Scientist: The target is a TerB family tellurite resistance protein from Azospirillum, possibly just one domain: MANIDDTPNTASNIGPNEDEAQAVAAGCALLATVEDADPGTVRERLRALLSAANLPPDTLDEAARAFDGHTRHIQDDPTAGEADAMGLLRQVKGDVNAAKRTMETCRDAADGNGGLSPAQAAMARKLCESLNLSPTQFGL

The starting binder is a nanobody: QVQLVETGGGLVQPGGSLRLSCTASGFTLEFAKTTWYRQAPGKQRELVAVIRPISGRTNYTDSVRGRFTISRDNTKNMVYLQMNSLKPEDTAVYYCNVNGSNSWGQGTQVTVSS

Computed backbone of the complex, before any changes:
């Protein structure tokens, strides 16, 4: 059985969990860069949520790097940064259960003790639209 | 609108090498997952190699491991597939794909013939 050096067979290595983690990181970066958001806090919660979901350590590290990269990209070039993050987020659109988990994780990572700010709620509704999900399903 | 252009295919003898290139308008490839697929006549399109956004971590299907290398040049916004030690079974049309989208280029033909 021929396998990729650091992971099992390519069909099993390119599974929904890695794609979903990348999509979550992109969605979280969008929520972390709106007005009044704190990217550091969103990052901490993202790591905690992904760790609790038992992602492989390499996948967790990749998601954290993706969050940081998207955050910087959005801050440096808001138009291109938002478009690129949304493009990566949409890779989960074809699997409604993955899209729902993605949205739930992004909402929970961005939610402080008092819920989402108005700017975060507006962006969260844009994420739902991008994923063909109803905002009301997520308390939006 | 996303446009994908694959280049670099050709006719080569077994044991030879080719380098394929993928460009995409509408994406910054550093921030996208780019995947090479191939489709041989009468077969379904199959995954060959993937490079992940930002970190550039790569994975390969078993049949190409050690022979093919996917890479990304962020300055040129290009992704490459270096194919070494080519075999007749590598004969196919090769496609790049960005973020798992339903948008496909025309592909580039690779023919390995003795």
């Amino acid at each position: 059985m021929a396998n990729i050096d650091d992971t099992p067979n390519t069909a099993s290595n390119i599974g929904p969990n890695e794609d979903e983690a990348q999509a979550v990181a992109a969605g979280c970066a969008l929520l972390a860069t709106v007005e009044d958001a704190d990217p550091g806090t969103v990052r901490e919660r993202l790591r905690a949520l992904l760790s609790a979901a038992n992602l492989p350590p390499d996948t967790l590290d990749e998601a954290a790097r993706a969050f940081d990269g998207h955050t910087r990209h959005i801050q440096d070039d808001p138009t291109a940064g938002e478009a690129d993050a949304m493009g990566l987020l949409r890779q989960v659109k074809g699997d409604v259960n993955a899209a729902k988990r993605t949205m739930e994780t992004c909402r929970d990572a961005a939610d402080g003790n008092g819920g989402l700010s108005p700017a975060q709620a507006a962006m969260a509704r844009k994420l739902c639209e991008s994923l063909n999900l109803s905002p009301t399903q997520f308390g939006l | 609108q996303v446009q994908l252009v694959e280049t670099g295919g050709g006719l080569v003898q077994p044991g030879g090498s080719l380098r394929l290139s993928c460009t995409a308008s509408g994406f910054t490839l550093e921030f996208a997952k780019t995947t090479w697929y191939r489709q041989a006549p009468g077969k379904q399109r199959e995954l060959v190699a993937v490079i992940r956004p930002i970190s550039g971590r790569t994975n390969y299907t078993d049949s190409v491991r050690g022979r093919f290398t996917i890479s990304r040049d962020n300055t040129k916004n290009m992704v490459y597939l270096q194919m070494n030690s080519l075999k007749p079974e590598d004969t196919a049309v090769y496609y790049c794909n960005v973020n798992g989208s339903n948008s496909w280029g025309q592909g580039t033909q690779v023919t390995v013939s003795s």

Numbering each chain sequentially, how does it sit?

Colleague: Mostly against helices. In CDR1, T28 hydrogen-bonds to target D84, F31 rests against target G69, H70, H73 and D84, and K33 pairs with target D19. In CDR2, R52 and R57 form salt bridges to target E18, while V50 covers target loop residue I14. In CDR3, N99 bonds to the backbone of target G87. Every structure and effect here comes from a model's assessment of the interface, with nothing measured in a lab.

Scientist: Does the candidate with F31Y, R57A and T58K weaken or strengthen the association?

Colleague: It is predicted to weaken it. Alanine gives up the salt bridge to target E18, tyrosine loses target G69, and position 58 stays out of steady contact. The binder moves, costing T28 its backbone bond to target D84.

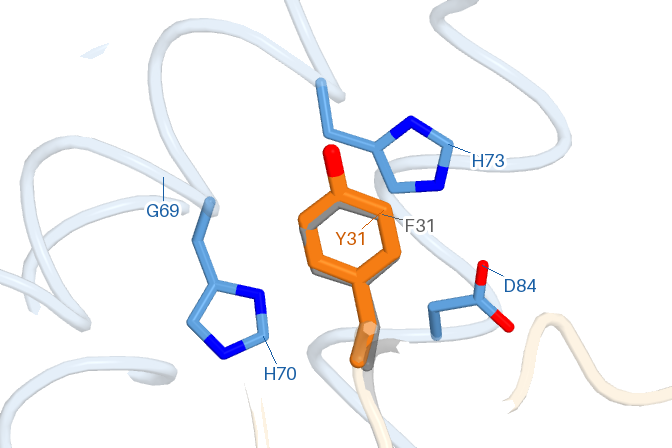
F31Y beside target G69, H70, H73 and D84, with the old side chain gray, the new orange and target residues blue. Only one of the repeated predictions is pictured each time, with dashes for its possible hydrogen bonds; the description keeps to bonds found in a majority of the models.

Scientist: What do G26Y and G100N do to binding?

Colleague: They strengthen predicted binding, making this the template, the best design so far. Y26 has no lasting contact, but N100 adds hydrogen bonds to target D19 and Q91, plausibly because its amide can both donate and accept. As the binder resettles, R57 gains target D58.

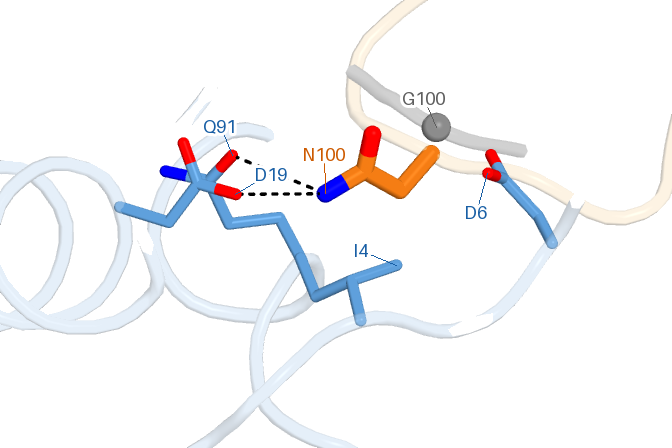
G100N near target D19 and Q91.

Scientist: What's the binding outcome of R57S, N100G and S101G?

Colleague: A large predicted reduction, with no reliable placement of the binder. Serine cannot reproduce R57's salt bridges to target D58 and E62, and glycine removes N100's amide. Two glycines may also loosen CDR3.

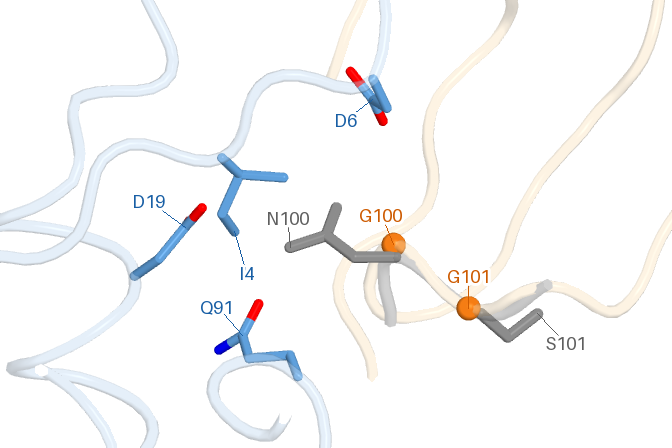
N100G and S101G overlaid on the template's pose, near target D19 and Q91.

Scientist: Do F31S, P53S and R57Q weaken or strengthen the association?

Colleague: They weaken it greatly in the model, leaving the pose uncertain. The ring against target H70 and H73, the proline against target L88 and the charge facing target D58 and E62 all disappear together.

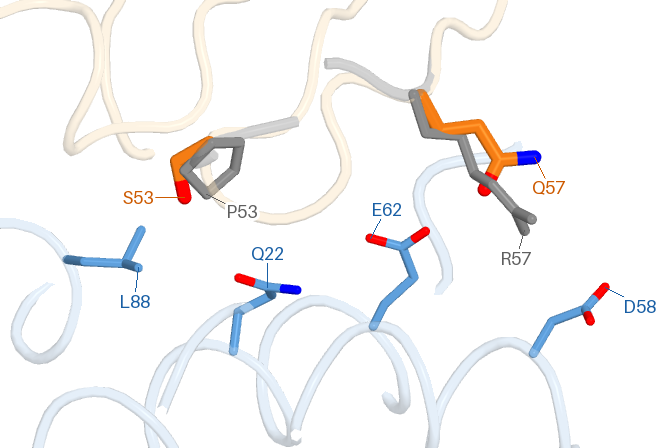
R57Q and P53S overlaid on the template's pose, near target D58, E62 and L88.

Scientist: What do F31Y and S101T do to binding?

Colleague: They weaken predicted binding. Tyrosine keeps target H70, H73 and D84 but again loses G69. Neither residue at 101 holds a contact.

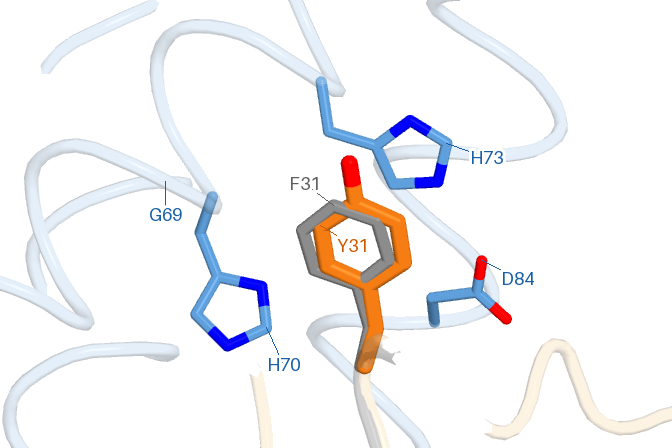
F31Y beside target G69, H70, H73 and D84.

Scientist: What's the outcome of F31Y and S101T with P53G added?

Colleague: A predicted improvement, and all three enter the template. Only P53G separates this from the previous candidate, so it makes the difference in this background. Glycine gives up contact with target L88, but perhaps lets CDR2 relax. The binder adjusts: N100 now bonds to the backbone of target Q91, and T28 loses its backbone bond to target D84.

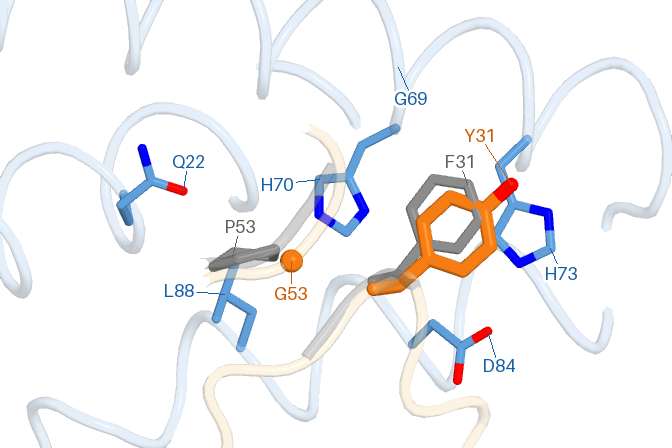
F31Y and P53G near target H70, H73, D84 and L88.

Scientist: Do Y31D and I54V weaken or strengthen the association?

Colleague: They are predicted to weaken it sharply, with no dependable pose. Aspartate would replace a ring with negative charge beside target D84, and valine shortens the side chain lying against target A66, G69 and H70.

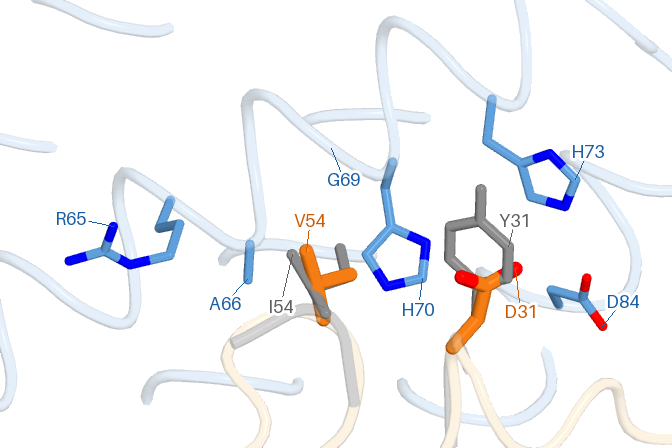
Y31D and I54V overlaid on the template's pose, near target A66, H70 and D84.

Scientist: What do V50A and R57N do to binding?

Colleague: They weaken modelled binding greatly, and the placement is doubtful. Alanine offers target I14 less hydrophobic surface, and asparagine cannot keep the salt bridge R57 now makes with target E18.

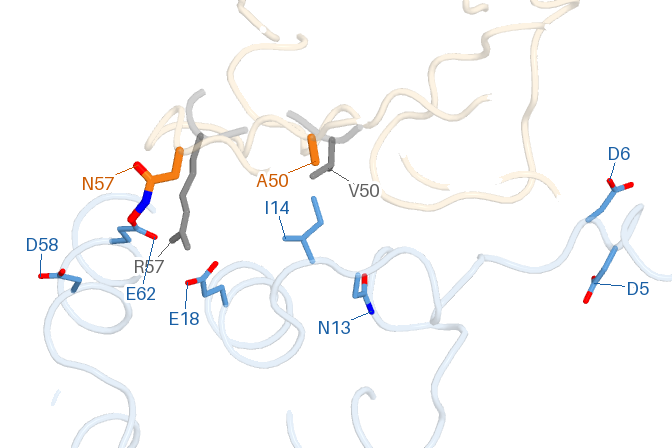
R57N and V50A near target I14, E18 and E62.

Scientist: What's the binding outcome of Y31F and T101G?

Colleague: A large predicted reduction, without a trustworthy pose. The contacts don't explain it: phenylalanine suited the target histidines earlier, and T101 has no steady partner. Glycine might make CDR3 too flexible.

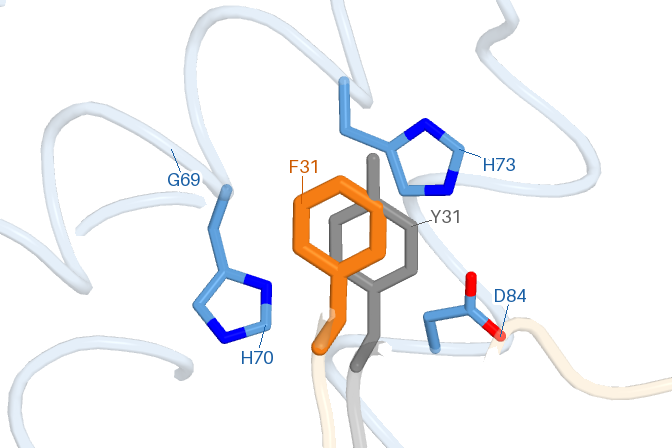
Y31F beside target H70, H73 and D84.

Scientist: Do T28H and K33V weaken or strengthen the association?

Colleague: They weaken it severely in the prediction, which finds no convincing arrangement. Histidine replaces the small hydroxyl group bonded to target D84, and valine removes the charge paired with target D19. Either could matter.

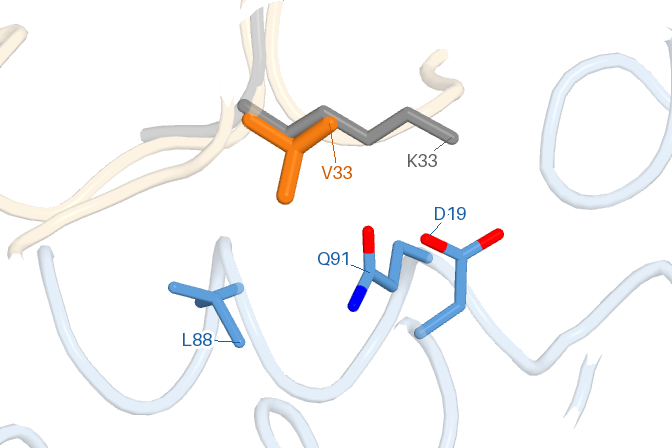
K33V near target D19, L88 and Q91.

Scientist: What do R52Y, I54V and S55D do to binding?

Colleague: They weaken predicted binding, and the nanobody docks differently. Y52 trades salt bridges with target E18 and D19 for contact with target R65, while V54 moves to target R72. D55 loses serine's hydrogen bond to target E62, perhaps through charge repulsion.

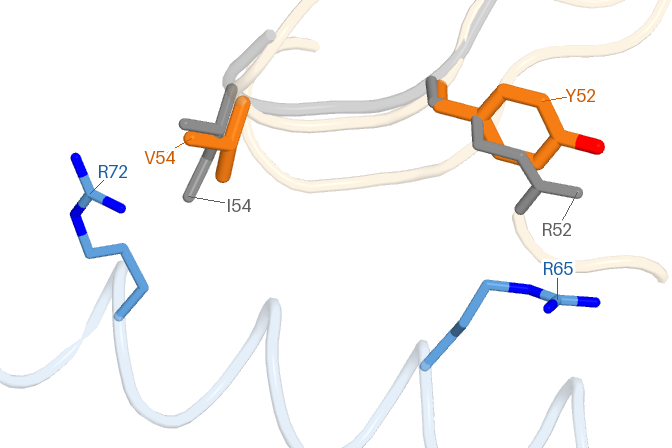
R52Y and I54V near target R65 and R72, with the old binder overlaid on the new pose.

Scientist: What's the binding outcome of V50G, I54K and R57F?

Colleague: A steep predicted reduction, with the pose unresolved. Glycine leaves nothing to cover target I14, lysine brings charge to the small target residues A66 and G69, and phenylalanine cannot pair with target E18.

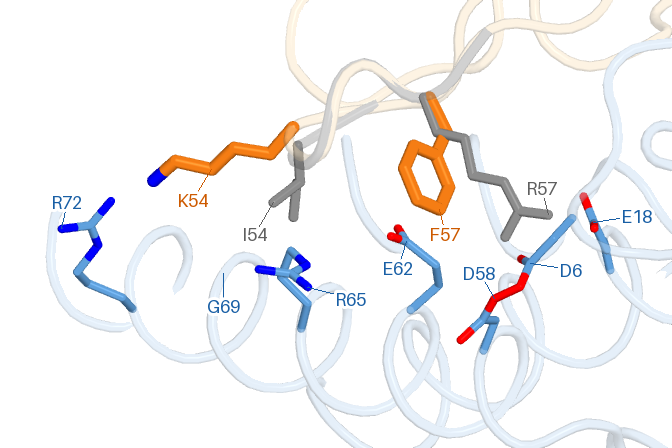
R57F and I54K overlaid on the template's pose, near target E18, E62 and G69.

Scientist: Do V50I and N102P weaken or strengthen the association?

Colleague: They are predicted to strengthen it, and both join the template. With some repositioning, the larger isoleucine keeps target I14 and may cover it better. Position 102 has no steady contact either way, though proline could stiffen CDR3. Their contributions can't be separated.

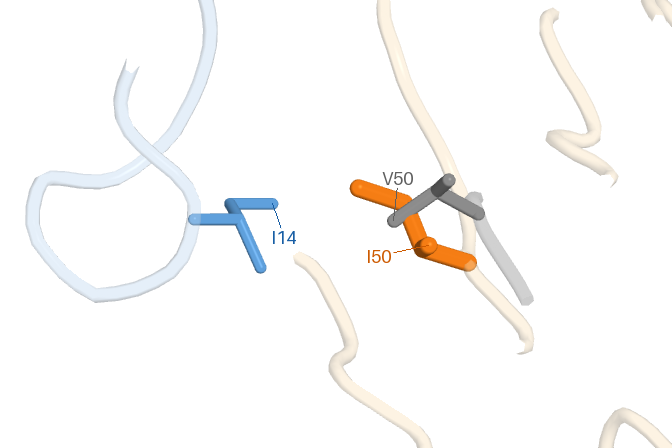
V50I against target I14.

Scientist: What do T28N, N100G and P102D do to binding?

Colleague: They weaken computed binding greatly, and the binder shifts. N28 only grazes target D84, where threonine made a hydrogen bond. G100 loses target D19 and Q91, while position 102 still has no partner.

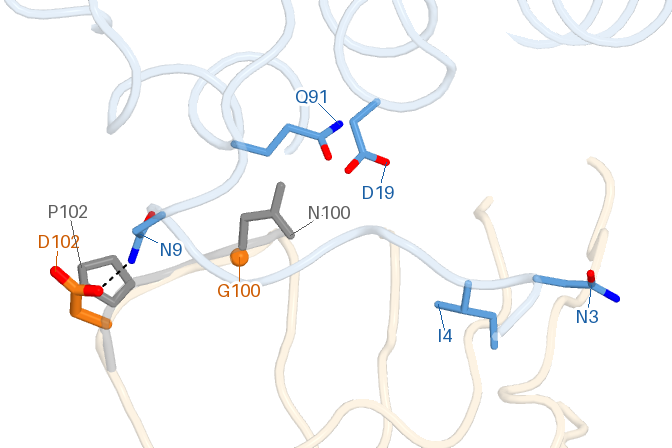
N100G and P102D near target N3, D19 and Q91.

Scientist: What's the outcome of N100G and P102D alone?

Colleague: A predicted reduction, though a smaller one. N100's bonds vanish again, but in the adjusted pose T28 regains its backbone bond to target D84, K33 bonds to target Q91 and I54 meets target R65. The comparison shows T28N adding harm in this background.

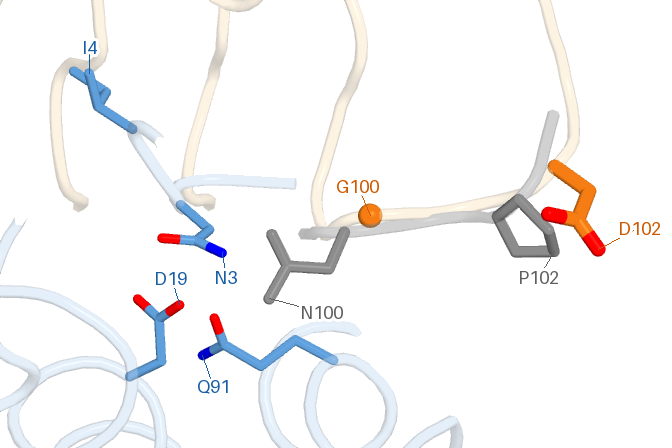
N100G and P102D near target I4, D19 and Q91.

Scientist: Do N59Y and N99L weaken or strengthen the association?

Colleague: They are predicted to weaken it greatly, with a different docking. Y59 adds target N9 to I14, and L99 adds target Q91 to G87 and L88. But leucine's side chain cannot hydrogen-bond to the G87 backbone, a link that may help position the binder.

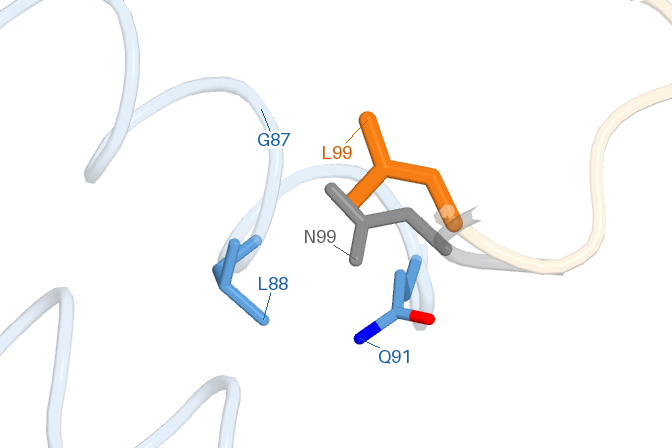
N99L beside target G87, L88 and Q91.

Scientist: What do Y31F, I50V and N100G do to binding?

Colleague: They weaken predicted binding sharply, leaving no credible pose. These reversions remove the hydroxyl from the ring beside target D84, trim the side chain against target I14 and erase the bonds to target D19 and Q91.

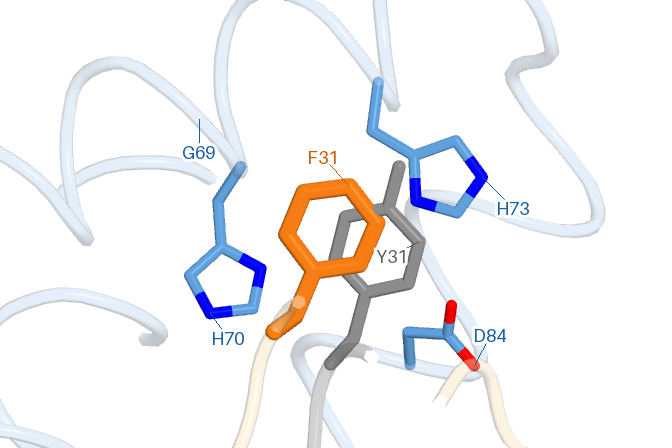
Y31F beside target G69, H70, H73 and D84.

Scientist: Which design comes out best overall?

Colleague: The template carrying G26Y, F31Y, V50I, P53G, G100N, S101T and N102P. Its predicted interface is confident and far better than the start's.

Its sequence is: QVQLVETGGGLVQPGGSLRLSCTASYFTLEYAKTTWYRQAPGKQRELVAIIRGISGRTNYTDSVRGRFTISRDNTKNMVYLQMNSLKPEDTAVYYCNVNNTPSWGQGTQVTVSS

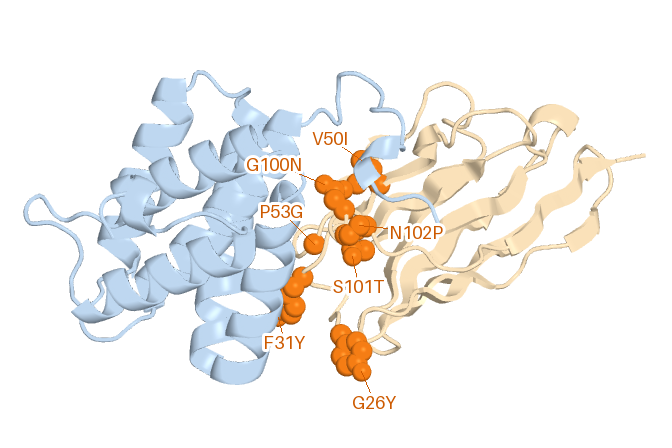
The final complex, with the target pale blue, the binder pale orange and side chains differing from the start as orange spheres.

Scientist: So what does this target want from a binder?

Colleague: The predictions favor positive charge facing its acidic residues: binder K33 and R52 at target D19 and E18, and R57 near target D58 and E62. They favor small polar partners too: T28 for target D84, S55 for target E62, N99 for the target G87 backbone, and N100 for target D19 and Q91.

Hydrophobic contact comes from I50, joined by L47 and N59 around target I14, and from I54 against target A66, G69 and H70. Position 31 suits an aromatic ring against target H70 and H73, with tyrosine favored only in candidates that also carry glycine at 53.

The predictions disfavor removing those positive charges, putting acids near target D84 or E62, shrinking the hydrophobic side chains, and placing glycine at 100 or 101. Most replacements come in groups, so these preferences are firmer as a pattern than at any single position.